# Side-chain changes in a minibinder against a MaoC-like protein

The target is a bacterial MaoC-like domain-containing protein.

Target sequence: MPLLNQDNLLDLVGQSIGTSSWIKVEQSRIDAFAECTGDRQWIHIDVERARRESPFGAPVAHGFLTLSLLPIATYELLSGLNATQSVNYGIDKLRFMSPVLVGSRVRNHMKLLAAEPREDGWTLLRTENTVEIEGQTKPALVAVSLGLFSWS

Starting minibinder: MDKDDLFDSDLSERIIDAALFAIEFMKKEFKAGTGKSYREIYREAKAKLDEYLEDHGLDDIDLQVLVYIDDDNNFYGAEMYVSPK

Structure prediction before any mutation:
């Protein structure tokens, strides 16, 4: 695929931008997220209780932890855009679709929904992000993200 | 079913009704104090939920509901996961 730029980006509307690298969701990552956010529900951090009592037999990541991995996956995928600056504007839609058990690997599949160039040199991108769980057909989540990108 | 359908407002309301049905079942089971484990109650609730989904024309939906129960067996929150089958 040729390097993306503001001019050829519009040709990709409706198409896949790519798939990010795998990220492993280890217990240490879940524990750090719980500490950072204060969400210490037993199903995420109480390893022994989750083993005994969880319907999954293991701790599960916070849904928002999985969402929080999108920025680094987005940066990886959009590095081919040659953009010099970016702004994370927000999320239009989000659904949590499957639990992410401790030790799972996840990666993002990004589809370009819209690209709206602006007169100020920024382009507004709307992307559909589907977070895959390795070995499963159902994704962890689907999110429509908004970002601004600049090429100078 | 397409994952984009999950954002349809009418479907979302029906999914919410199903989730609340499962929550009420689990609340009653925990409050009854039968000695069943969380996992046992969850499995029973999931079976009831799957029947409910089928009976309400939602048999193409997979719905999981995780309730949070405190030390006094009171419900105080839940998480849900929804996907096409």
């Amino acid at each position: 695929m040729p390097l993306l730029n503001q001019d050829n980006l519009l040709d990709l509307v409706g198409q896949s931008i790519g798939t990010s690298s795998w990220i492993k969701v280890e217990q240490s990552r879940i524990d750090a997220f719980a500490e950072c956010t204060g969400d210490r529900q037993w199903i995420h951090i109480d390893v022994e209780r989750a083993r005994r009592e969880s319907p999954f037999g293991a701790p599960v990541a916070h849904g928002f932890l999985t969402l929080s991995l999108l920025p680094i996956a987005t940066y990886e995928l959009l590095s081919g855009l040659n953009a010099t600056q970016s702004v994370n504007y927000g999320i239009d839609k989000l659904r949590f679709m499957s639990p992410v058990l401790v030790g799972s690997r996840v990666r993002n599949h990004m589809k370009l929904l819209a690209a709206e160039p602006r007169e100020d040199g920024w382009t507004l991108l709307r992307t559909e992000n589907t977070v895959e769980i390795e070995g499963q057909t159902k994704p962890a989540l689907v999110a429509v993200s908004l970002g601004l990108f600049s090429w100078s | 079913m397409d994952k984009d359908d999950l954002f349809d407002s009418d479907l979302s309301e029906r999914i919410i009704d199903a989730a609340l049905f499962a929550i009420e079942f689990m609340k009653k089971e925990f409050k009854a104090g039968t000695g069943k484990s969380y996992r046992e109650i969850y499995r029973e609730a999931k079976a009831k939920l799957d029947e409910y989904l089928e009976d309400h024309g939602l048999d193409d939906i997979d719905l999981q509901v995780l309730v949070y129960i405190d030390d006094d067996n009171n419900f105080y929150g839940a998480e849900m996961y929804v996907s096409p089958k």

All structures and binding effects described here are model predictions, and none has been tested by experiment.

## Leu6His

In silico, the Leu6His variant's affinity declines relative to the parent, here the starting design. Leu6, in the binder's first helix, rests against target Met97. Histidine is more polar and may suit that nonpolar neighbor less well, but the new complex is too uncertain to inspect.

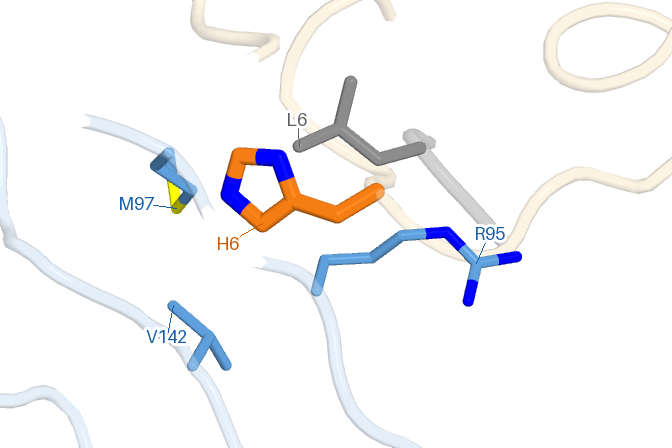
Leu6His near target Arg95, Met97 and Val142, with the old side chain gray, the new one orange and target residues blue. Each close-up shows one of several predicted models, with close polar atoms joined by dashes; the text goes by what most predictions agree on, which may be fewer bonds.

## Phe7Leu/Arg39Tyr/Tyr68Leu/Ser83Lys

The predicted binding outcome for Phe7Leu/Arg39Tyr/Tyr68Leu/Ser83Lys is a loss against the parent. All four original residues contact the target: Phe7 lies across Lys93, Leu94, Arg95 and Val142, Arg39 hydrogen-bonds to the backbone of Arg51, Arg52 and Ser54, Tyr68 meets Gln41, and Ser83 meets Met97. No reliable arrangement emerges, and no single change can be blamed.

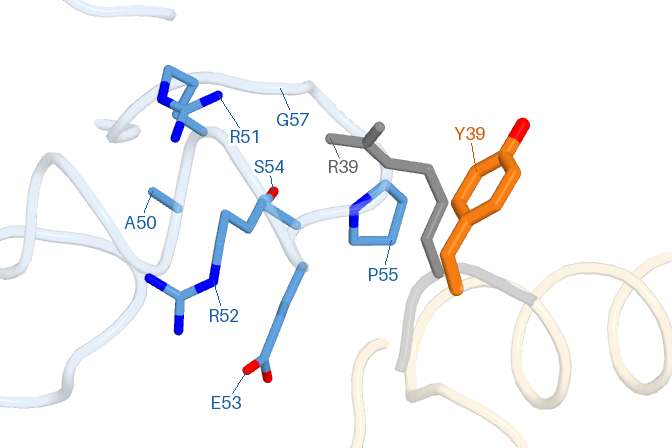
Arg39Tyr beside target Ala50 through Pro55 and Gly57.

## Tyr38Arg/Met80Val

When Tyr38Arg/Met80Val is introduced into the parent, modelled binding declines. Tyr38, in the binder's third helix, sits against target Trp42 and Pro55, while Met80 only grazes target Phe96. Replacing a ring with a charged chain on that nonpolar patch is a plausible cause, although the variant's placement is uncertain.

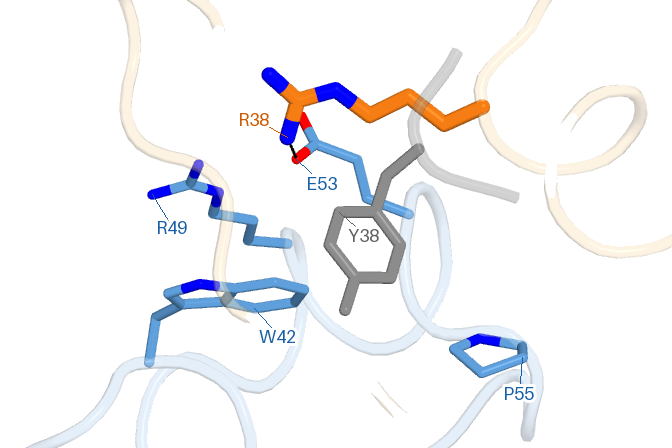
Tyr38Arg with target Trp42, Arg49, Glu53 and Pro55.

## Glu79Gln/Met80Ile

For Glu79Gln/Met80Ile, predicted binding is higher, and this design becomes the parent. Both changes fall in the binder's second strand. Glu79 has no persistent contact, whereas neutral Gln79 reaches target Phe96, perhaps because it is easier to bury. Ile80 remains marginal to Phe96, though its branched side chain may favor the strand. The two contributions cannot be separated.

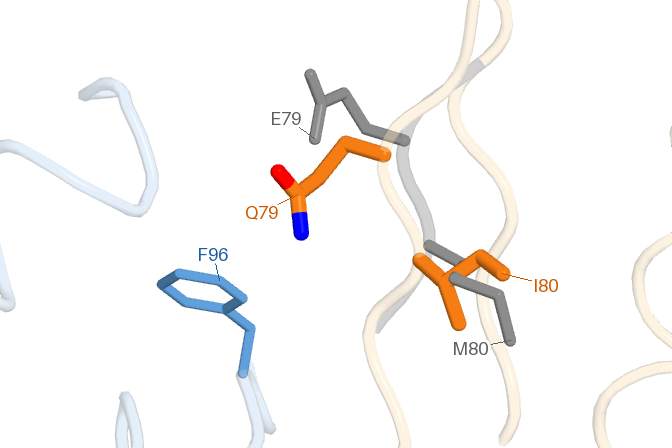
Glu79Gln and Met80Ile next to target Phe96.

## Leu6Thr/Leu66Ile

Computed affinity for Leu6Thr/Leu66Ile falls far below the parent's. Leu6 only brushes target Arg95 and Met97 in this parent, but Leu66, in the first strand, nestles against target Ile43, Pro55 and Phe56. Isoleucine's branching could fit there poorly, and threonine could weaken the first helix. Neither idea can be checked, because the complex is poorly defined.

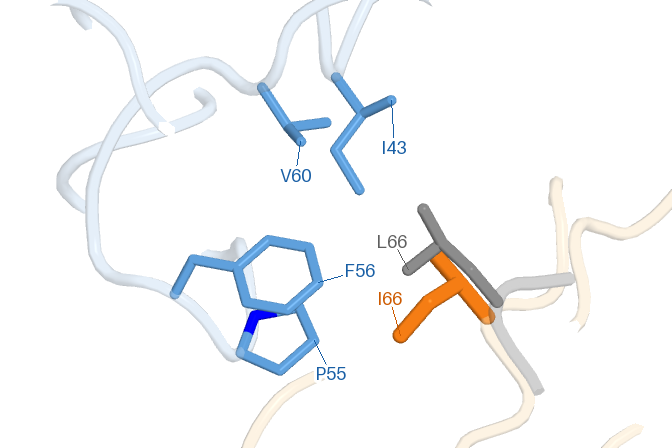
Leu66Ile among target Ile43, Pro55, Phe56 and Val60.

## Ser12Thr/Ser83Ala

With the parent as the point of comparison, Ser12Thr/Ser83Ala is a predicted wash. Thr12, in the second helix, hydrogen-bonds to target Arg95, which Ser12 only skims. Ala83 keeps the contact with target Met97 and adds one with Lys138. These additions bring no clear benefit, and the parent is retained.

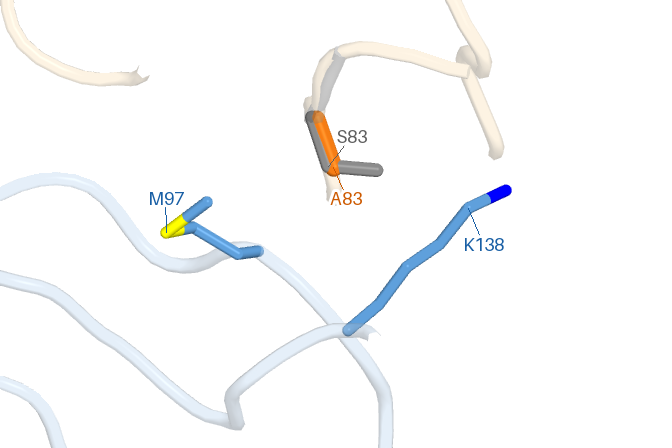
Ser83Ala with target Met97 and Lys138.

## Tyr76Leu

When Tyr76Leu is introduced, predicted binding improves, and the change is carried forward. Tyr76, in the second strand, lies against target Gln41 and hydrogen-bonds to it, while leucine scarcely reaches it. Elsewhere, binder Asp71 gains a salt bridge with target Arg49. The smaller side chain may let this region settle differently, and the lost hydrogen bond appears dispensable.

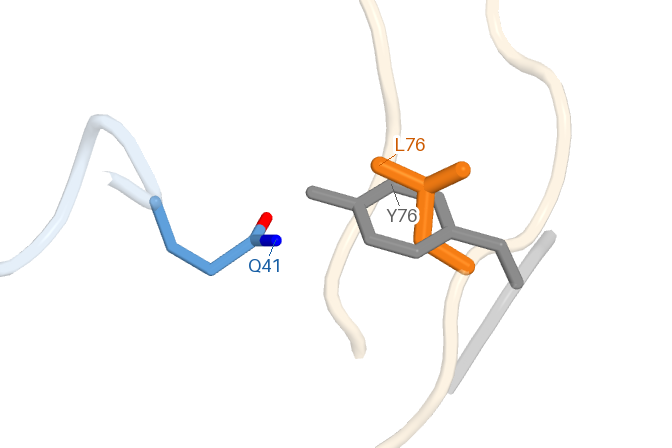
Tyr76Leu beside target Gln41.

## Asp2Thr/Ile16Asp/Tyr42Trp/Ser83Ala

For Asp2Thr/Ile16Asp/Tyr42Trp/Ser83Ala, modelled binding is higher, making this the new parent. Binder positions 2 and 16 have no lasting target contact before or after. Trp42, in the third helix, keeps tyrosine's contact with target Pro55 and offers a broader ring. Ala83 exchanges serine's hydrogen bond to target Lys138 for a nonpolar contact, and binder Leu6 gains a backbone hydrogen bond to target Arg95. The gain belongs to the set as a whole.

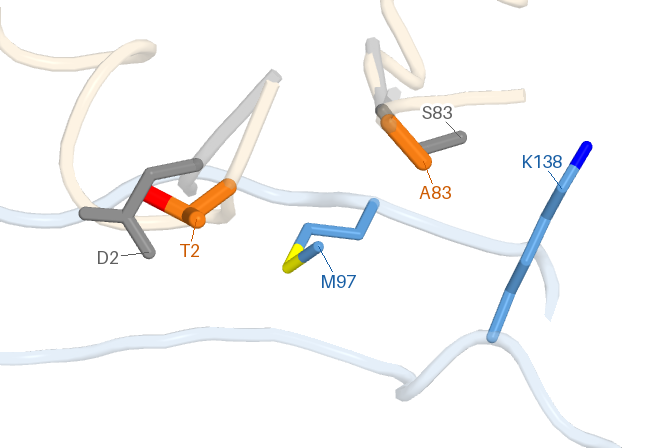
Ser83Ala and Asp2Thr, with target Met97 and Lys138.

## Phe75Tyr

In silico, the Phe75Tyr variant's affinity is on par with the parent's. Neither ring at this loop position engages the target, so the added hydroxyl has no partner there. The change is not kept.

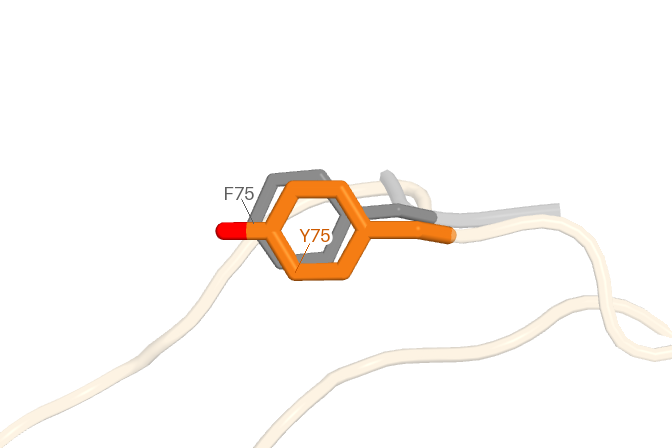
Phe75Tyr, with no target residue close enough to draw.

## Leu6Met/Phe7Leu/Tyr81Asn/Val82Gly

The predicted outcome for Leu6Met/Phe7Leu/Tyr81Asn/Val82Gly is a large loss against the parent. Met6 still meets target Met97, but positions 6 and 7 both lose hold of target Arg95. Tyr81, in the second strand, spans target Phe96 through Pro99, and asparagine gives up Phe96. Gly82 preserves the backbone hydrogen bond to Phe96 but may loosen the strand. Reduced aromatic coverage is a likely contributor.

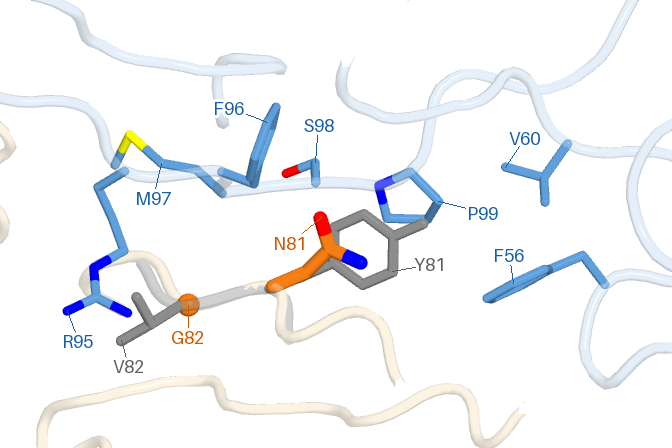
Tyr81Asn and Val82Gly with target Phe56, Val60 and Arg95 through Pro99.

## Leu6Gly/Trp42Leu/Ile80Met/Lys85Glu

When Leu6Gly/Trp42Leu/Ile80Met/Lys85Glu is introduced, computed binding declines sharply. Gly6 loses target Arg95 and Met97, and binder Lys3 loses its salt bridge to target Glu128 and its contacts with Thr130 and Val142. This suggests that the first helix disengages. Leu42 still reaches target Pro55, Met80 stays peripheral, and a new salt bridge from Glu85 to target Lys138 does not compensate.

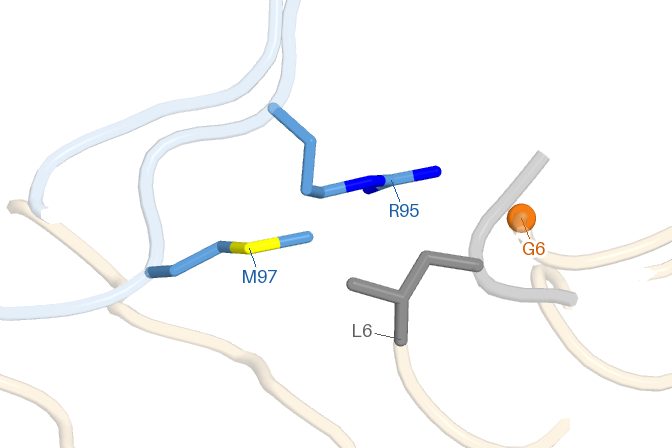
Leu6Gly near target Arg95 and Met97.

## Phe7Glu/Leu76Ser

For Phe7Glu/Leu76Ser, predicted binding is lower than the parent's. Glu7 keeps none of phenylalanine's contacts, and binder Lys3 again releases target Glu128, Thr130 and Val142. Ser76, like leucine, only grazes target Gln41, while binder Ile69 gains a backbone hydrogen bond to target Trp42. Despite the nearby positive charges, position 7 appears to need nonpolar bulk.

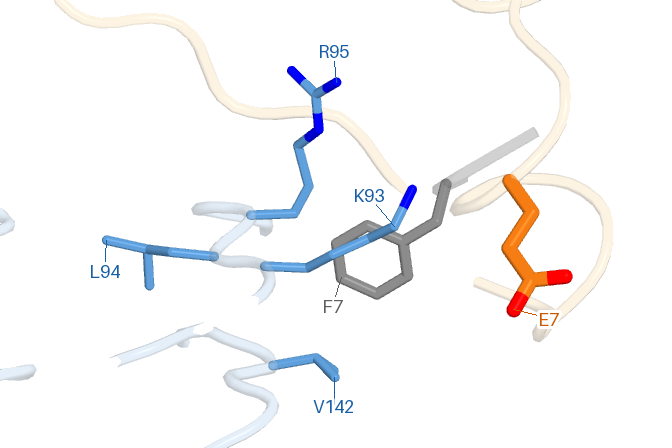
Phe7Glu with target Lys93, Leu94, Arg95 and Val142.

## Glu51Gln

Modelled affinity for Glu51Gln is level with the parent's. This third-helix position makes no sustained target contact with or without its charge, and the parent stands.

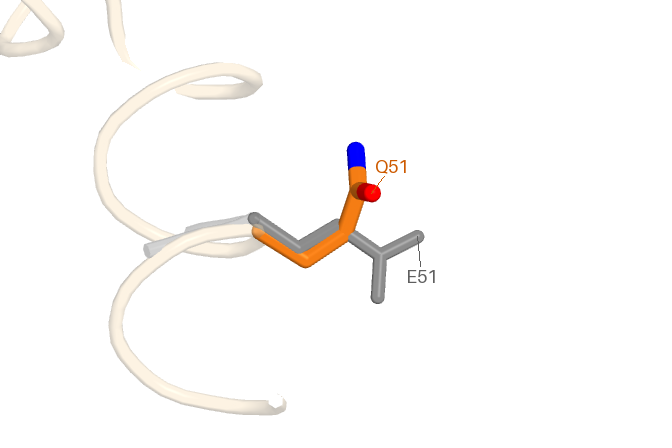
Glu51Gln, with no target residue in range.

## Asp17Ala/Asp72Asn

Compared with the parent, Asp17Ala/Asp72Asn yields neither a predicted gain nor a loss. The changes remove negative charges from the second helix and a loop, where neither old nor new residues engage the target. They are not adopted.

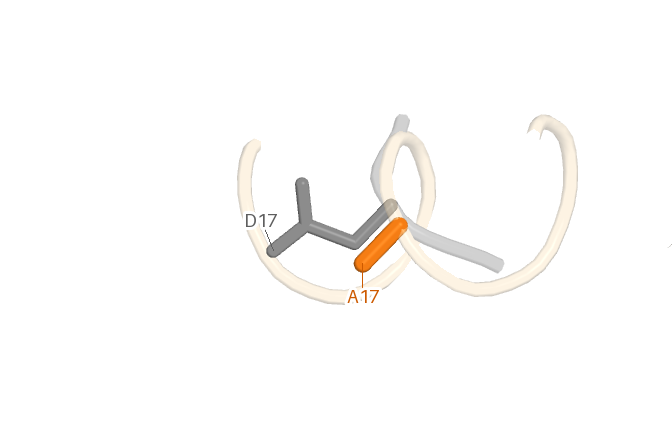
Asp17Ala, with no target residue nearby.

## Arg39Asn/Tyr81Ser

When Arg39Asn/Tyr81Ser enters the parent, predicted binding drops steeply. Asn39 retains a backbone hydrogen bond with target Glu53 but loses arginine's bonds to the backbone of Arg51, Arg52 and Ser54, probably for lack of reach. Ser81 keeps only target Met97, giving up Phe96, Ser98 and Pro99. Two separate anchors are trimmed at once, so their shares are unknown.

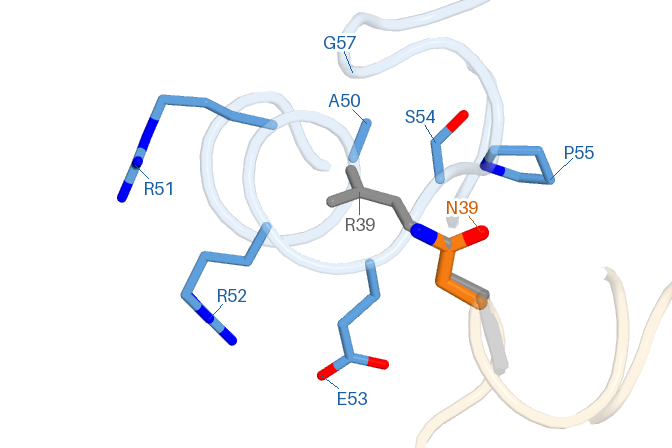
Arg39Asn beside target Ala50 through Pro55 and Gly57.

## Arg39Glu/Gln79Arg

For Arg39Glu/Gln79Arg, computed binding is much lower than the parent's. Glu39 touches target Pro55 but loses the same three backbone partners, as expected for a carboxylate that cannot donate hydrogen bonds to carbonyl oxygens. Binder Leu66 also loses Pro55. Arg79 lies against target Phe96, which Gln79 now only brushes, but this does not rescue the design.

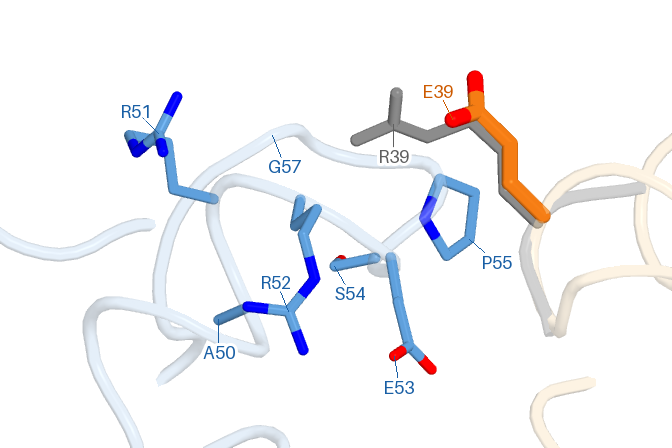
Arg39Glu facing target Ala50 through Pro55 and Gly57.

## Phe7Glu/Leu66Trp/Ile80Trp/Tyr81Thr

In silico, affinity for Phe7Glu/Leu66Trp/Ile80Trp/Tyr81Thr declines greatly relative to the parent. Glu7 again detaches from the target, Trp66 keeps target Ile43 and Phe56 but loses Pro55, and Thr81 loses target Pro99. Trp80 gains no better hold on target Phe96. The added rings do not appear to make up for those removed.

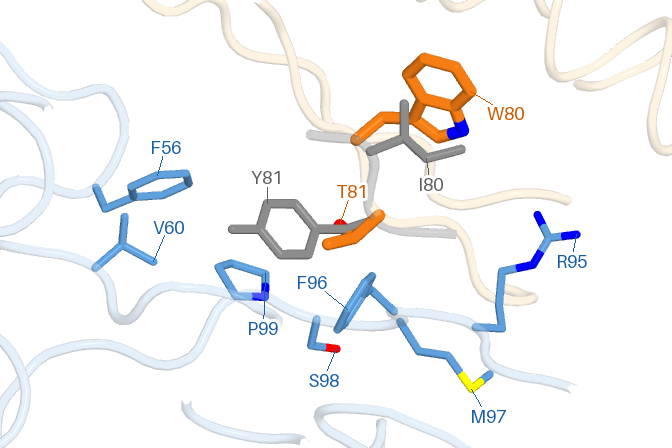
Tyr81Thr and Ile80Trp with target Phe56, Val60 and Arg95 through Pro99.

## Met1Leu

The predicted outcome for Met1Leu is a wash, and the parent is kept. Neither terminal residue holds a target contact. Binder Leu6 loses its contact with target Met97 at no evident cost.

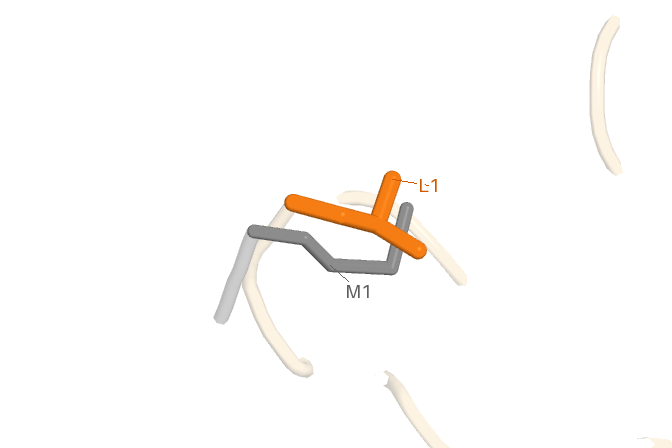
Met1Leu, with no target residue near enough to show.

## Tyr38Met/Pro84Gln

When Tyr38Met/Pro84Gln is introduced, modelled binding falls far below the parent's. Met38 keeps target Trp42 but loses Pro55, suggesting that a flexible chain bridges them less well than a ring. Gln84 gives up proline's faint contact with target Met97, still skims Lys138, and may make the strand end less rigid. Either change could contribute.

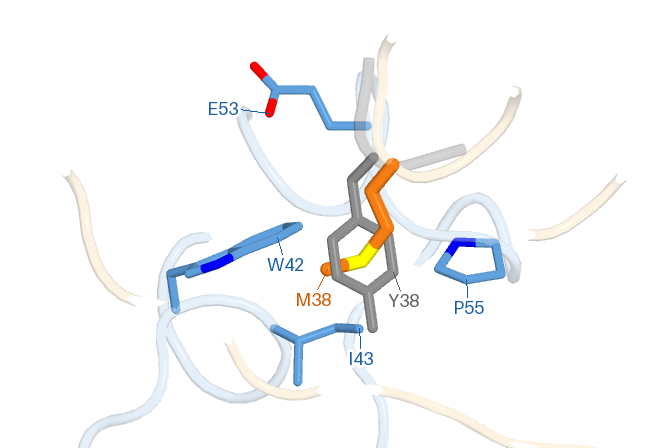
Tyr38Met with target Trp42, Ile43, Glu53 and Pro55.

## Final design and target preferences

The best design carries Asp2Thr/Ile16Asp/Tyr42Trp/Tyr76Leu/Glu79Gln/Met80Ile/Ser83Ala. It is predicted to bind far better than the start, with a confidently modelled interface.

Final sequence: MTKDDLFDSDLSERIDDAALFAIEFMKKEFKAGTGKSYREIWREAKAKLDEYLEDHGLDDIDLQVLVYIDDDNNFLGAQIYVAPK

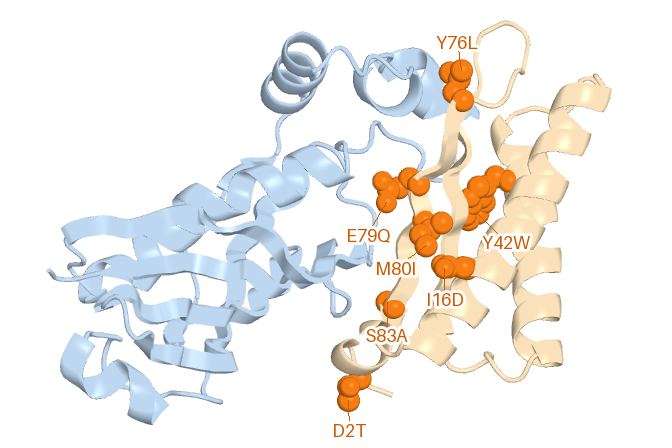
The final complex, with the target pale blue, the binder pale orange and side chains that differ from the start as orange spheres.

The predictions favor preserving three regions of contact, although most of the evidence comes from combined changes. In the first helix, they favor leucine at 6, an aromatic Phe7 over target Lys93 to Arg95 and Val142, and a positive Lys3 paired with target Glu128. Around target Pro55, they favor rings at binder positions 38 and 42, leucine at 66, and the long hydrogen-bond donor Arg39 reaching the target backbone. Along the second strand, they favor Tyr81 across target Phe96 to Pro99, Val82 bonding to the Phe96 backbone, and neutral Gln79 with Ile80. Small Ala83 is accommodated beside target Lys138, which pairs with binder Asp62, and leucine is preferred to tyrosine at 76.

The predictions disfavor designs that shrink the aromatic anchors, place acids at 7 or 39, put polar residues or glycine at 6, or reshape Leu66. An added salt bridge or a larger ring elsewhere does not offset such losses in these models.